User: The target is a bacterial acyl carrier protein, with this sequence: MTDEIKLELLADLFECEVEDLSAEMSVDEIENWDSMTKLSLIVLMDDECGKTLTSDGIKAFKTVRDIMDFMG

The starting antibody Fv, numbered sequentially along each chain, is: VH: QVQLVQSGAEVKKPGASVKVSCKASGYEGTLYVIHWVRQAPGQGLEWMGWIFFNVDFINFAQIFQGRVTLTRDTSISTAYMDLNRLKSDDTAVYYCARDPDYGARSLLFILAVWGAGTTVTVSS VL: DIQMTQSPSSLSASVGDRVTITCQASQDIGSYLNWYQQQPGKAPKLLIYDASQLQTGVPSRFSGSGSGTDFTFTISSLQPEDIGTYYCQQFYRGLTFGGGTKLEIK

Co-folded model of the target and the binder:
Amino acid sequence: MTDEIKLELLADLFECEVEDLSAEMSVDEIENWDSMTKLSLIVLMDDECGKTLTSDGIKAFKTVRDIMDFMG
Amino acid sequence: QVQLVQSGAEVKKPGASVKVSCKASGYEGTLYVIHWVRQAPGQGLEWMGWIFFNVDFINFAQIFQGRVTLTRDTSISTAYMDLNRLKSDDTAVYYCARDPDYGARSLLFILAVWGAGTTVTVSS
Amino acid sequence: DIQMTQSPSSLSASVGDRVTITCQASQDIGSYLNWYQQQPGKAPKLLIYDASQLQTGVPSRFSGSGSGTDFTFTISSLQPEDIGTYYCQQFYRGLTFGGGTKLEIK
């Protein structure tokens, strides 16, 4: 999965334009970094990436790059 | 068909705790959310929280923080809601509900399947 | 928290009437809104999801419309079995129910 596709999936999930999302962004800069979005991310990782994301895994994410690296 | 079966009615004194169970059947996976909603007599619906059944991931309405514990046992497909330090205004019917089907992220917060409710009465 | 204001709080209508219930969000919630029916003594039942999508098995006389902050739920021709209380619920940020609209049959 390319970085471009990863950013497109994450932009859709974060309800923002892909042009406004970058790998260097802190997760704290994501406007809707809340429990509902985190749950949607867990489901996205299973559905699109074949990865099991846990609560501890989510807590470890500091940047969008960290999320993208987990996506594979 | 997905069904949610709740435990029976409870009568409690103020200061006690209650644990309501919600057993899911008719679906073999764990990728779903169980929501808890209560309704005091003559009142509207009040969302309490949700638990994701696959991994132990939880969220509560702020007014219940510190009083509500949500757990699940995947081996028997059962979710639990514990409410402690009960007050008389906690008298309500407590419902569990879940999303229609796993497969779409946007559906997780749509309460398509409901249990029949568990009446909890808190009286002195 | 996002507040949901339903109007009216109650209404009375005759079989065959067109019934309209509104729900207003305290902020833009897009189309992240559901409608539920609760008949007396029963659990709530999902009717409409994502503002306008009819749930499987729900009669076509029920419909929903709107986006942003203003939403409308309509029963095109009221039937005796439509008695109950109707609730909107947002899921844009957290989950919040409206106060409900009690529908009685004359």

Expert: All structures and binding outcomes here are computed predictions, not experimental measurements.

User: What does R to K at light position 93 do to binding?

Expert: Predicted binding is about the same, so the parent sequence stays. Light R93 forms a salt bridge with target D34, while lysine only grazes target M36. The contacts don't explain why losing the bridge costs so little.

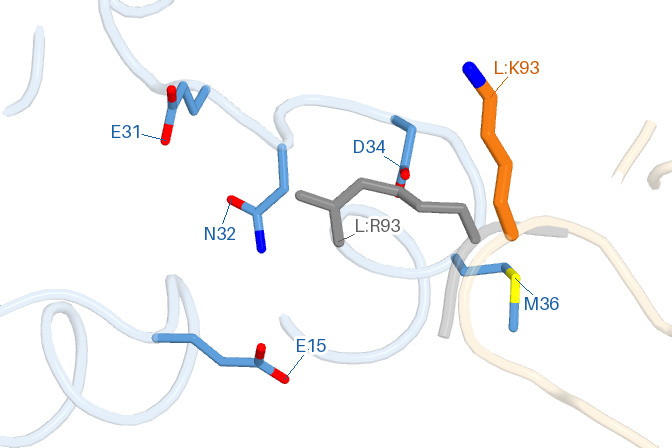
R to K at light position 93 near target E15, N32, D34 and M36, with the old side chain gray, the new one orange and the target blue. In every panel, a dashed line is a polar contact in that particular model; the text counts only contacts that most of the models share.

User: Do three heavy edits together, N to I at position 59, Y to I at 102 and L to V at 108, strengthen or weaken the complex?

Expert: They weaken it greatly in the prediction and are dropped. In the parent sequence, heavy N59 rests on target S35, heavy L108 lies against target L39 and V43, and heavy Y102 has no stable contact. The variant cannot be placed reliably on the target, and no single edit can be blamed.

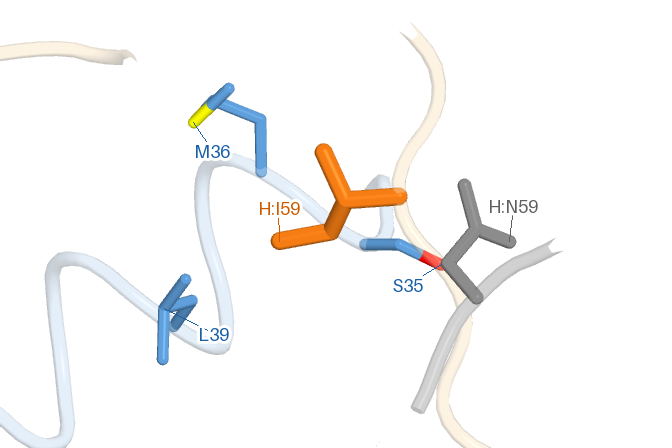
N to I at heavy position 59, with target S35, M36 and L39.

User: Does Y to H at light position 32 hurt binding?

Expert: No, it is predicted to help, and this variant becomes the parent sequence. Tyrosine both packs against target E15 and hydrogen-bonds to it; histidine keeps just the hydrogen bond. A smaller polar ring may suit this acidic loop residue, though the contacts alone don't account for the gain.

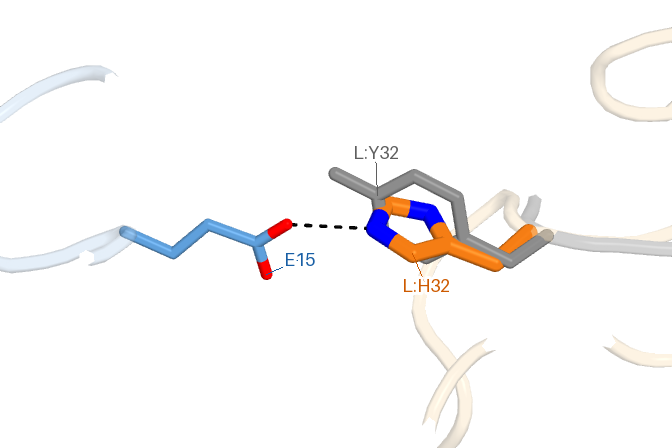
Y to H at light position 32, with target E15.

User: Tell me whether combining G to F at heavy position 103, F to I at heavy 109 and R to S at light 93 affects binding.

Expert: It seems to: predicted binding weakens sharply, so none is kept. Heavy 103 loses its faint touch on target D47, heavy 109 keeps target M36 but loses L39, and light 93 gives up target N32 and the D34 salt bridge. Heavy V33 gains packing on target L39, while light L95 leaves target M36. The edits' separate effects are unresolved.

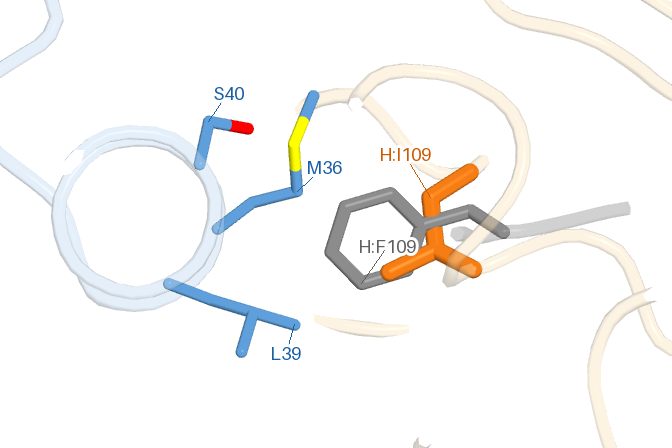
F to I at heavy position 109, with target M36, L39 and S40.

User: With F to D at heavy position 57, would you call the result a stronger or weaker binder?

Expert: Weaker, as modelled, and the parent sequence stands. The phenylalanine spans target S35, K38, L39, I42 and S55, whereas aspartate reaches only L39. Heavy R105 gains a salt bridge to target D12, among other shifts, but that apparently cannot offset replacing a broad ring with a small charge on a partly hydrophobic surface.

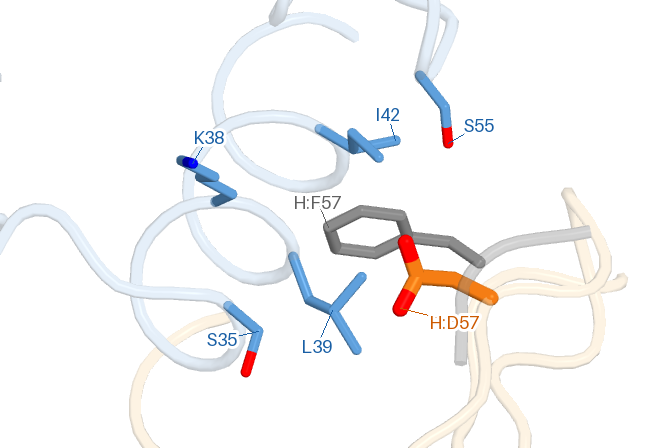
F to D at heavy position 57, with target S35, K38, L39, I42 and S55.

User: True or false: relative to the parent sequence, N to K at heavy position 54 would favor binding.

Expert: True, by prediction, and the edit is carried forward. The asparagine has no lasting contact, while lysine lies against target D46 and forms a salt bridge with it. Heavy F57 also picks up target I58. The long, positive side chain probably helps by reaching an acid that asparagine misses.

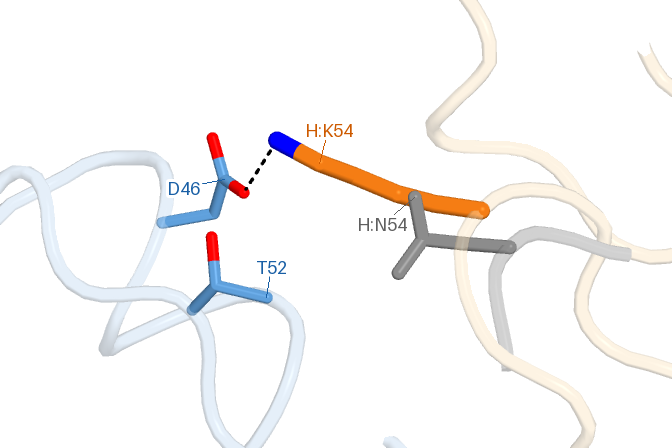
N to K at heavy position 54, with target D46 and T52.

User: What consequence does F to L at heavy position 57 have?

Expert: Computed binding becomes much weaker, so F57 stays. Leucine holds target K38 and L39 but loses I42, S55 and I58, and heavy K54 stops packing against target D46. Hydrophobicity alone seems insufficient without the ring's reach.

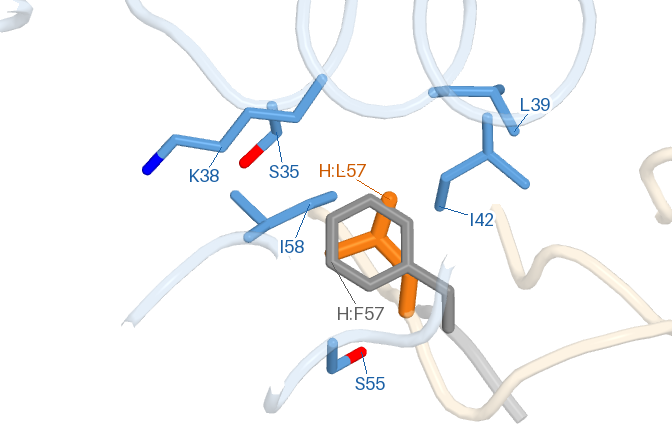
F to L at heavy position 57, with target K38, L39, I42, S55 and I58.

User: Does G to N at light position 94 strengthen or weaken the complex?

Expert: Neither, according to the prediction, and it isn't adopted. Both residues only brush target M36, although heavy W50 gains contact with that methionine. This position seems peripheral enough to tolerate the change.

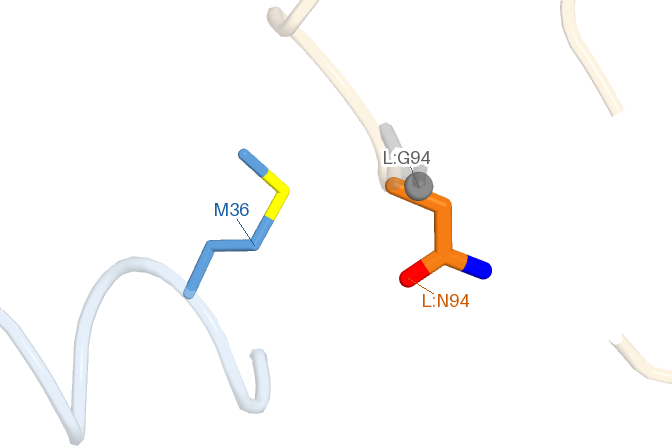
G to N at light position 94, with target M36.

User: Does F to Y at light position 91 hurt binding?

Expert: No, predicted binding is essentially unchanged, and the parent sequence stays. Phenylalanine skims target M36 and tyrosine packs against it more fully. Heavy F109 and light L95 already cover that methionine, so more contact may add little.

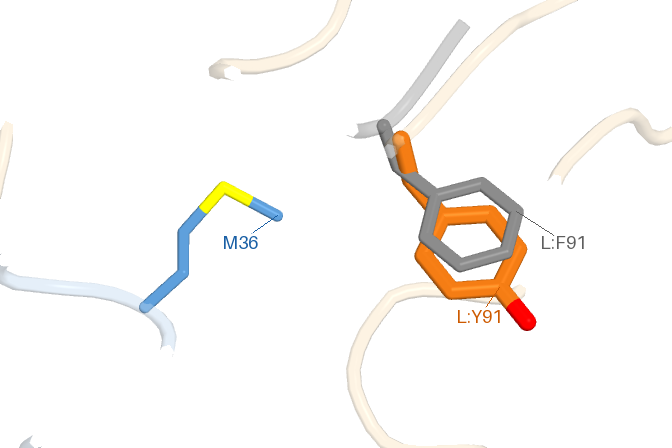
F to Y at light position 91, with target M36.

User: Tell me whether V to Y at heavy position 33 affects binding.

Expert: It appears to: modelled binding falls steeply, and the edit is discarded. Valine sits just within reach of target L39, and with tyrosine no dependable binding arrangement emerges. The large ring may crowd the packing around L39, but there are no reliable contacts to confirm that.

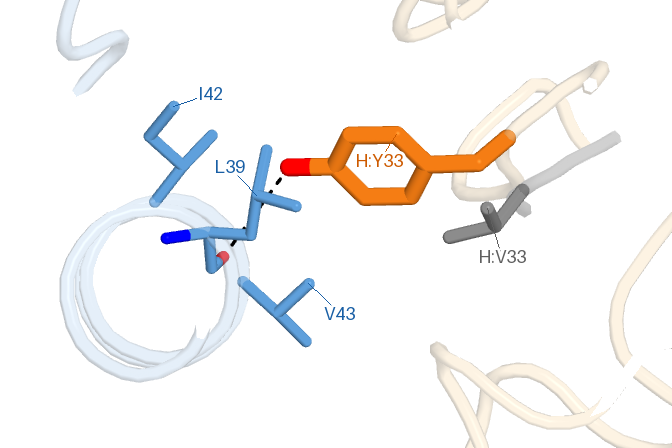
V to Y at heavy position 33, with target L39, I42 and V43.

User: Would F to V at heavy position 109 give a stronger or weaker binder?

Expert: A much weaker one in the prediction, so F109 remains. The ring bridges target M36 and L39, while valine touches only M36, as isoleucine does in the earlier combined variant. These smaller branched side chains seem unable to cover both hydrophobic residues.

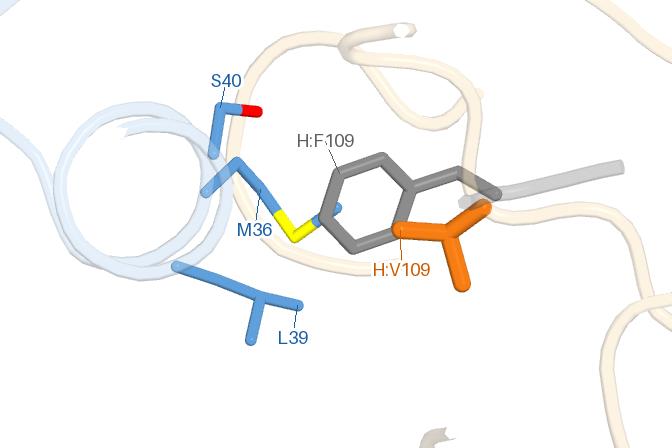
F to V at heavy position 109, with target M36, L39 and S40.

User: True or false: L to F at heavy position 108 would favor binding.

Expert: False; it is predicted to disfavor binding strongly and is not kept. Both side chains contact target L39 and V43. Heavy N59 gains a hydrogen bond to target S35, but heavy R105 loses its salt bridge to target E48, light H32 its hydrogen bond to target E15, and light L95 its packing on target M36. The added bulk may shift the whole fit.

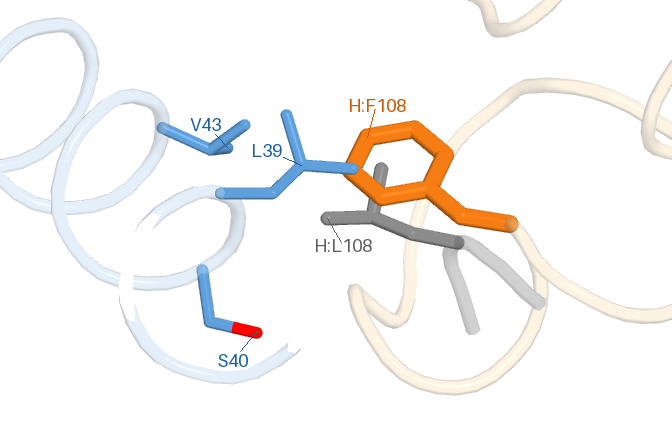
L to F at heavy position 108, with target L39, S40 and V43.

User: How does F to H at heavy position 57 affect binding?

Expert: Predicted binding becomes far weaker, leaving the parent sequence in place. Histidine retains target L39 and I42 and hydrogen-bonds to S55, but loses K38 and I58. A new salt bridge from heavy R105 to target D12 doesn't compensate. Taken with aspartate and leucine, this suggests the site prefers a large nonpolar ring.

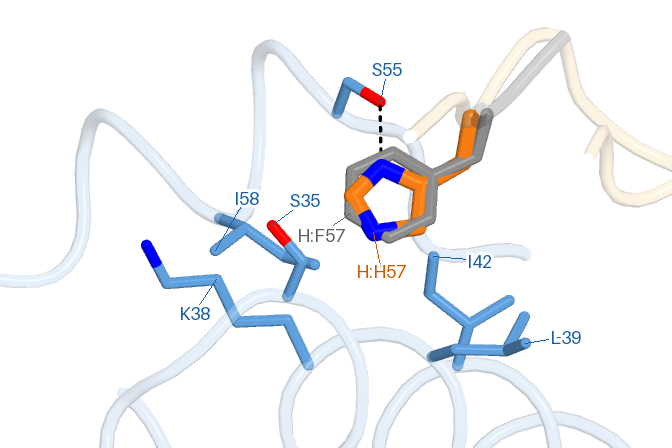
F to H at heavy position 57, with target K38, L39, I42, S55 and I58.

User: Do the heavy edits L to K at position 31, F to Y at 52 and S to K at 106 together strengthen or weaken the complex?

Expert: They strengthen the predicted complex, and all enter the parent sequence. Heavy 31 trades packing on target D46 for salt bridges with D46 and D47. Heavy 106, previously without steady contact, pairs with target D12. Heavy Y52 covers target L39, I42 and V43, as phenylalanine does. Some packing goes, from heavy K54 on target D46 and heavy V55 on target I42. Charge pairing plausibly explains the gain, but no edit is isolated.

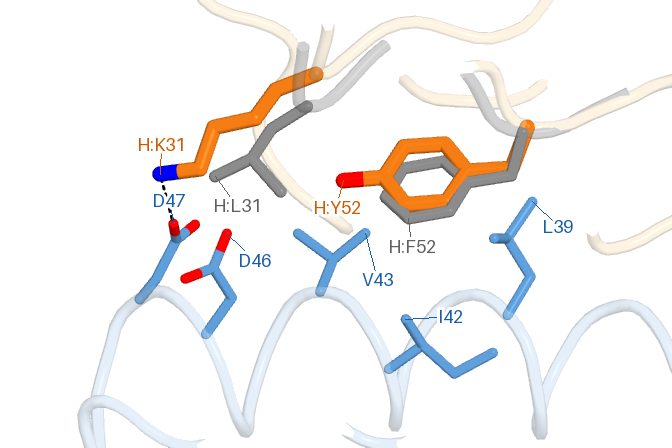
F to Y at heavy position 52 and L to K at heavy 31, with target L39, I42, V43, D46 and D47.

User: Does L to W at heavy position 108 hurt binding?

Expert: Yes, it hurts predicted binding, so L108 stays. Tryptophan keeps target L39 and V43 and adds S40, and heavy V55 and N59 gain contacts. However, heavy R105 loses target L44 and E48, and heavy K106 loses target D12. As with phenylalanine, a bulkier residue seems to disturb its neighbors' interactions.

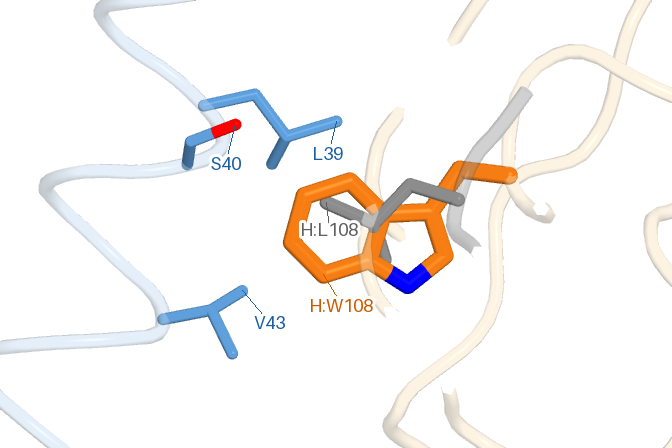
L to W at heavy position 108, with target L39, S40 and V43.

User: Which design is best overall, and what does this target want?

Expert: The best carries light H32 with heavy K31, Y52, K54 and K106. It has a confidently modelled interface and is predicted to bind far better than the start: VH: QVQLVQSGAEVKKPGASVKVSCKASGYEGTKYVIHWVRQAPGQGLEWMGWIYFKVDFINFAQIFQGRVTLTRDTSISTAYMDLNRLKSDDTAVYYCARDPDYGARKLLFILAVWGAGTTVTVSS VL: DIQMTQSPSSLSASVGDRVTITCQASQDIGSHLNWYQQQPGKAPKLLIYDASQLQTGVPSRFSGSGSGTDFTFTISSLQPEDIGTYYCQQFYRGLTFGGGTKLEIK

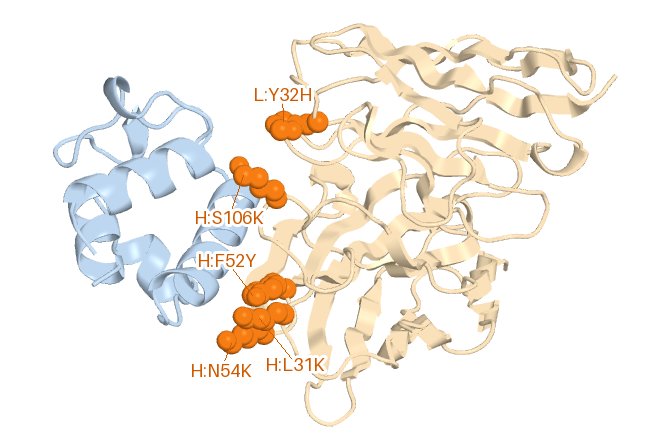
The final complex, with the target pale blue, the binder pale orange and the changed side chains as orange spheres.

The predictions favor close nonpolar packing on the target's helical patch of M36, L39, I42 and V43. Heavy W50, Y52, F57, L108 and F109 supply it, helped by light L95. Phenylalanine is preferred at heavy 57 and 109, and leucine at heavy 108.

Around that patch, they favor positive or hydrogen-bonding partners for the target's acids: heavy K31 for D46 and D47, heavy K54 for D46, heavy K106 for D12, heavy R105 for E48 and light H32 for E15. Light R93 pairs with target D34 but tolerates lysine, and the edits at light 91 and 94 change little.

They disfavor smaller or polar residues at heavy 57, a small branched one at heavy 109, and bulky rings at heavy 33 or 108.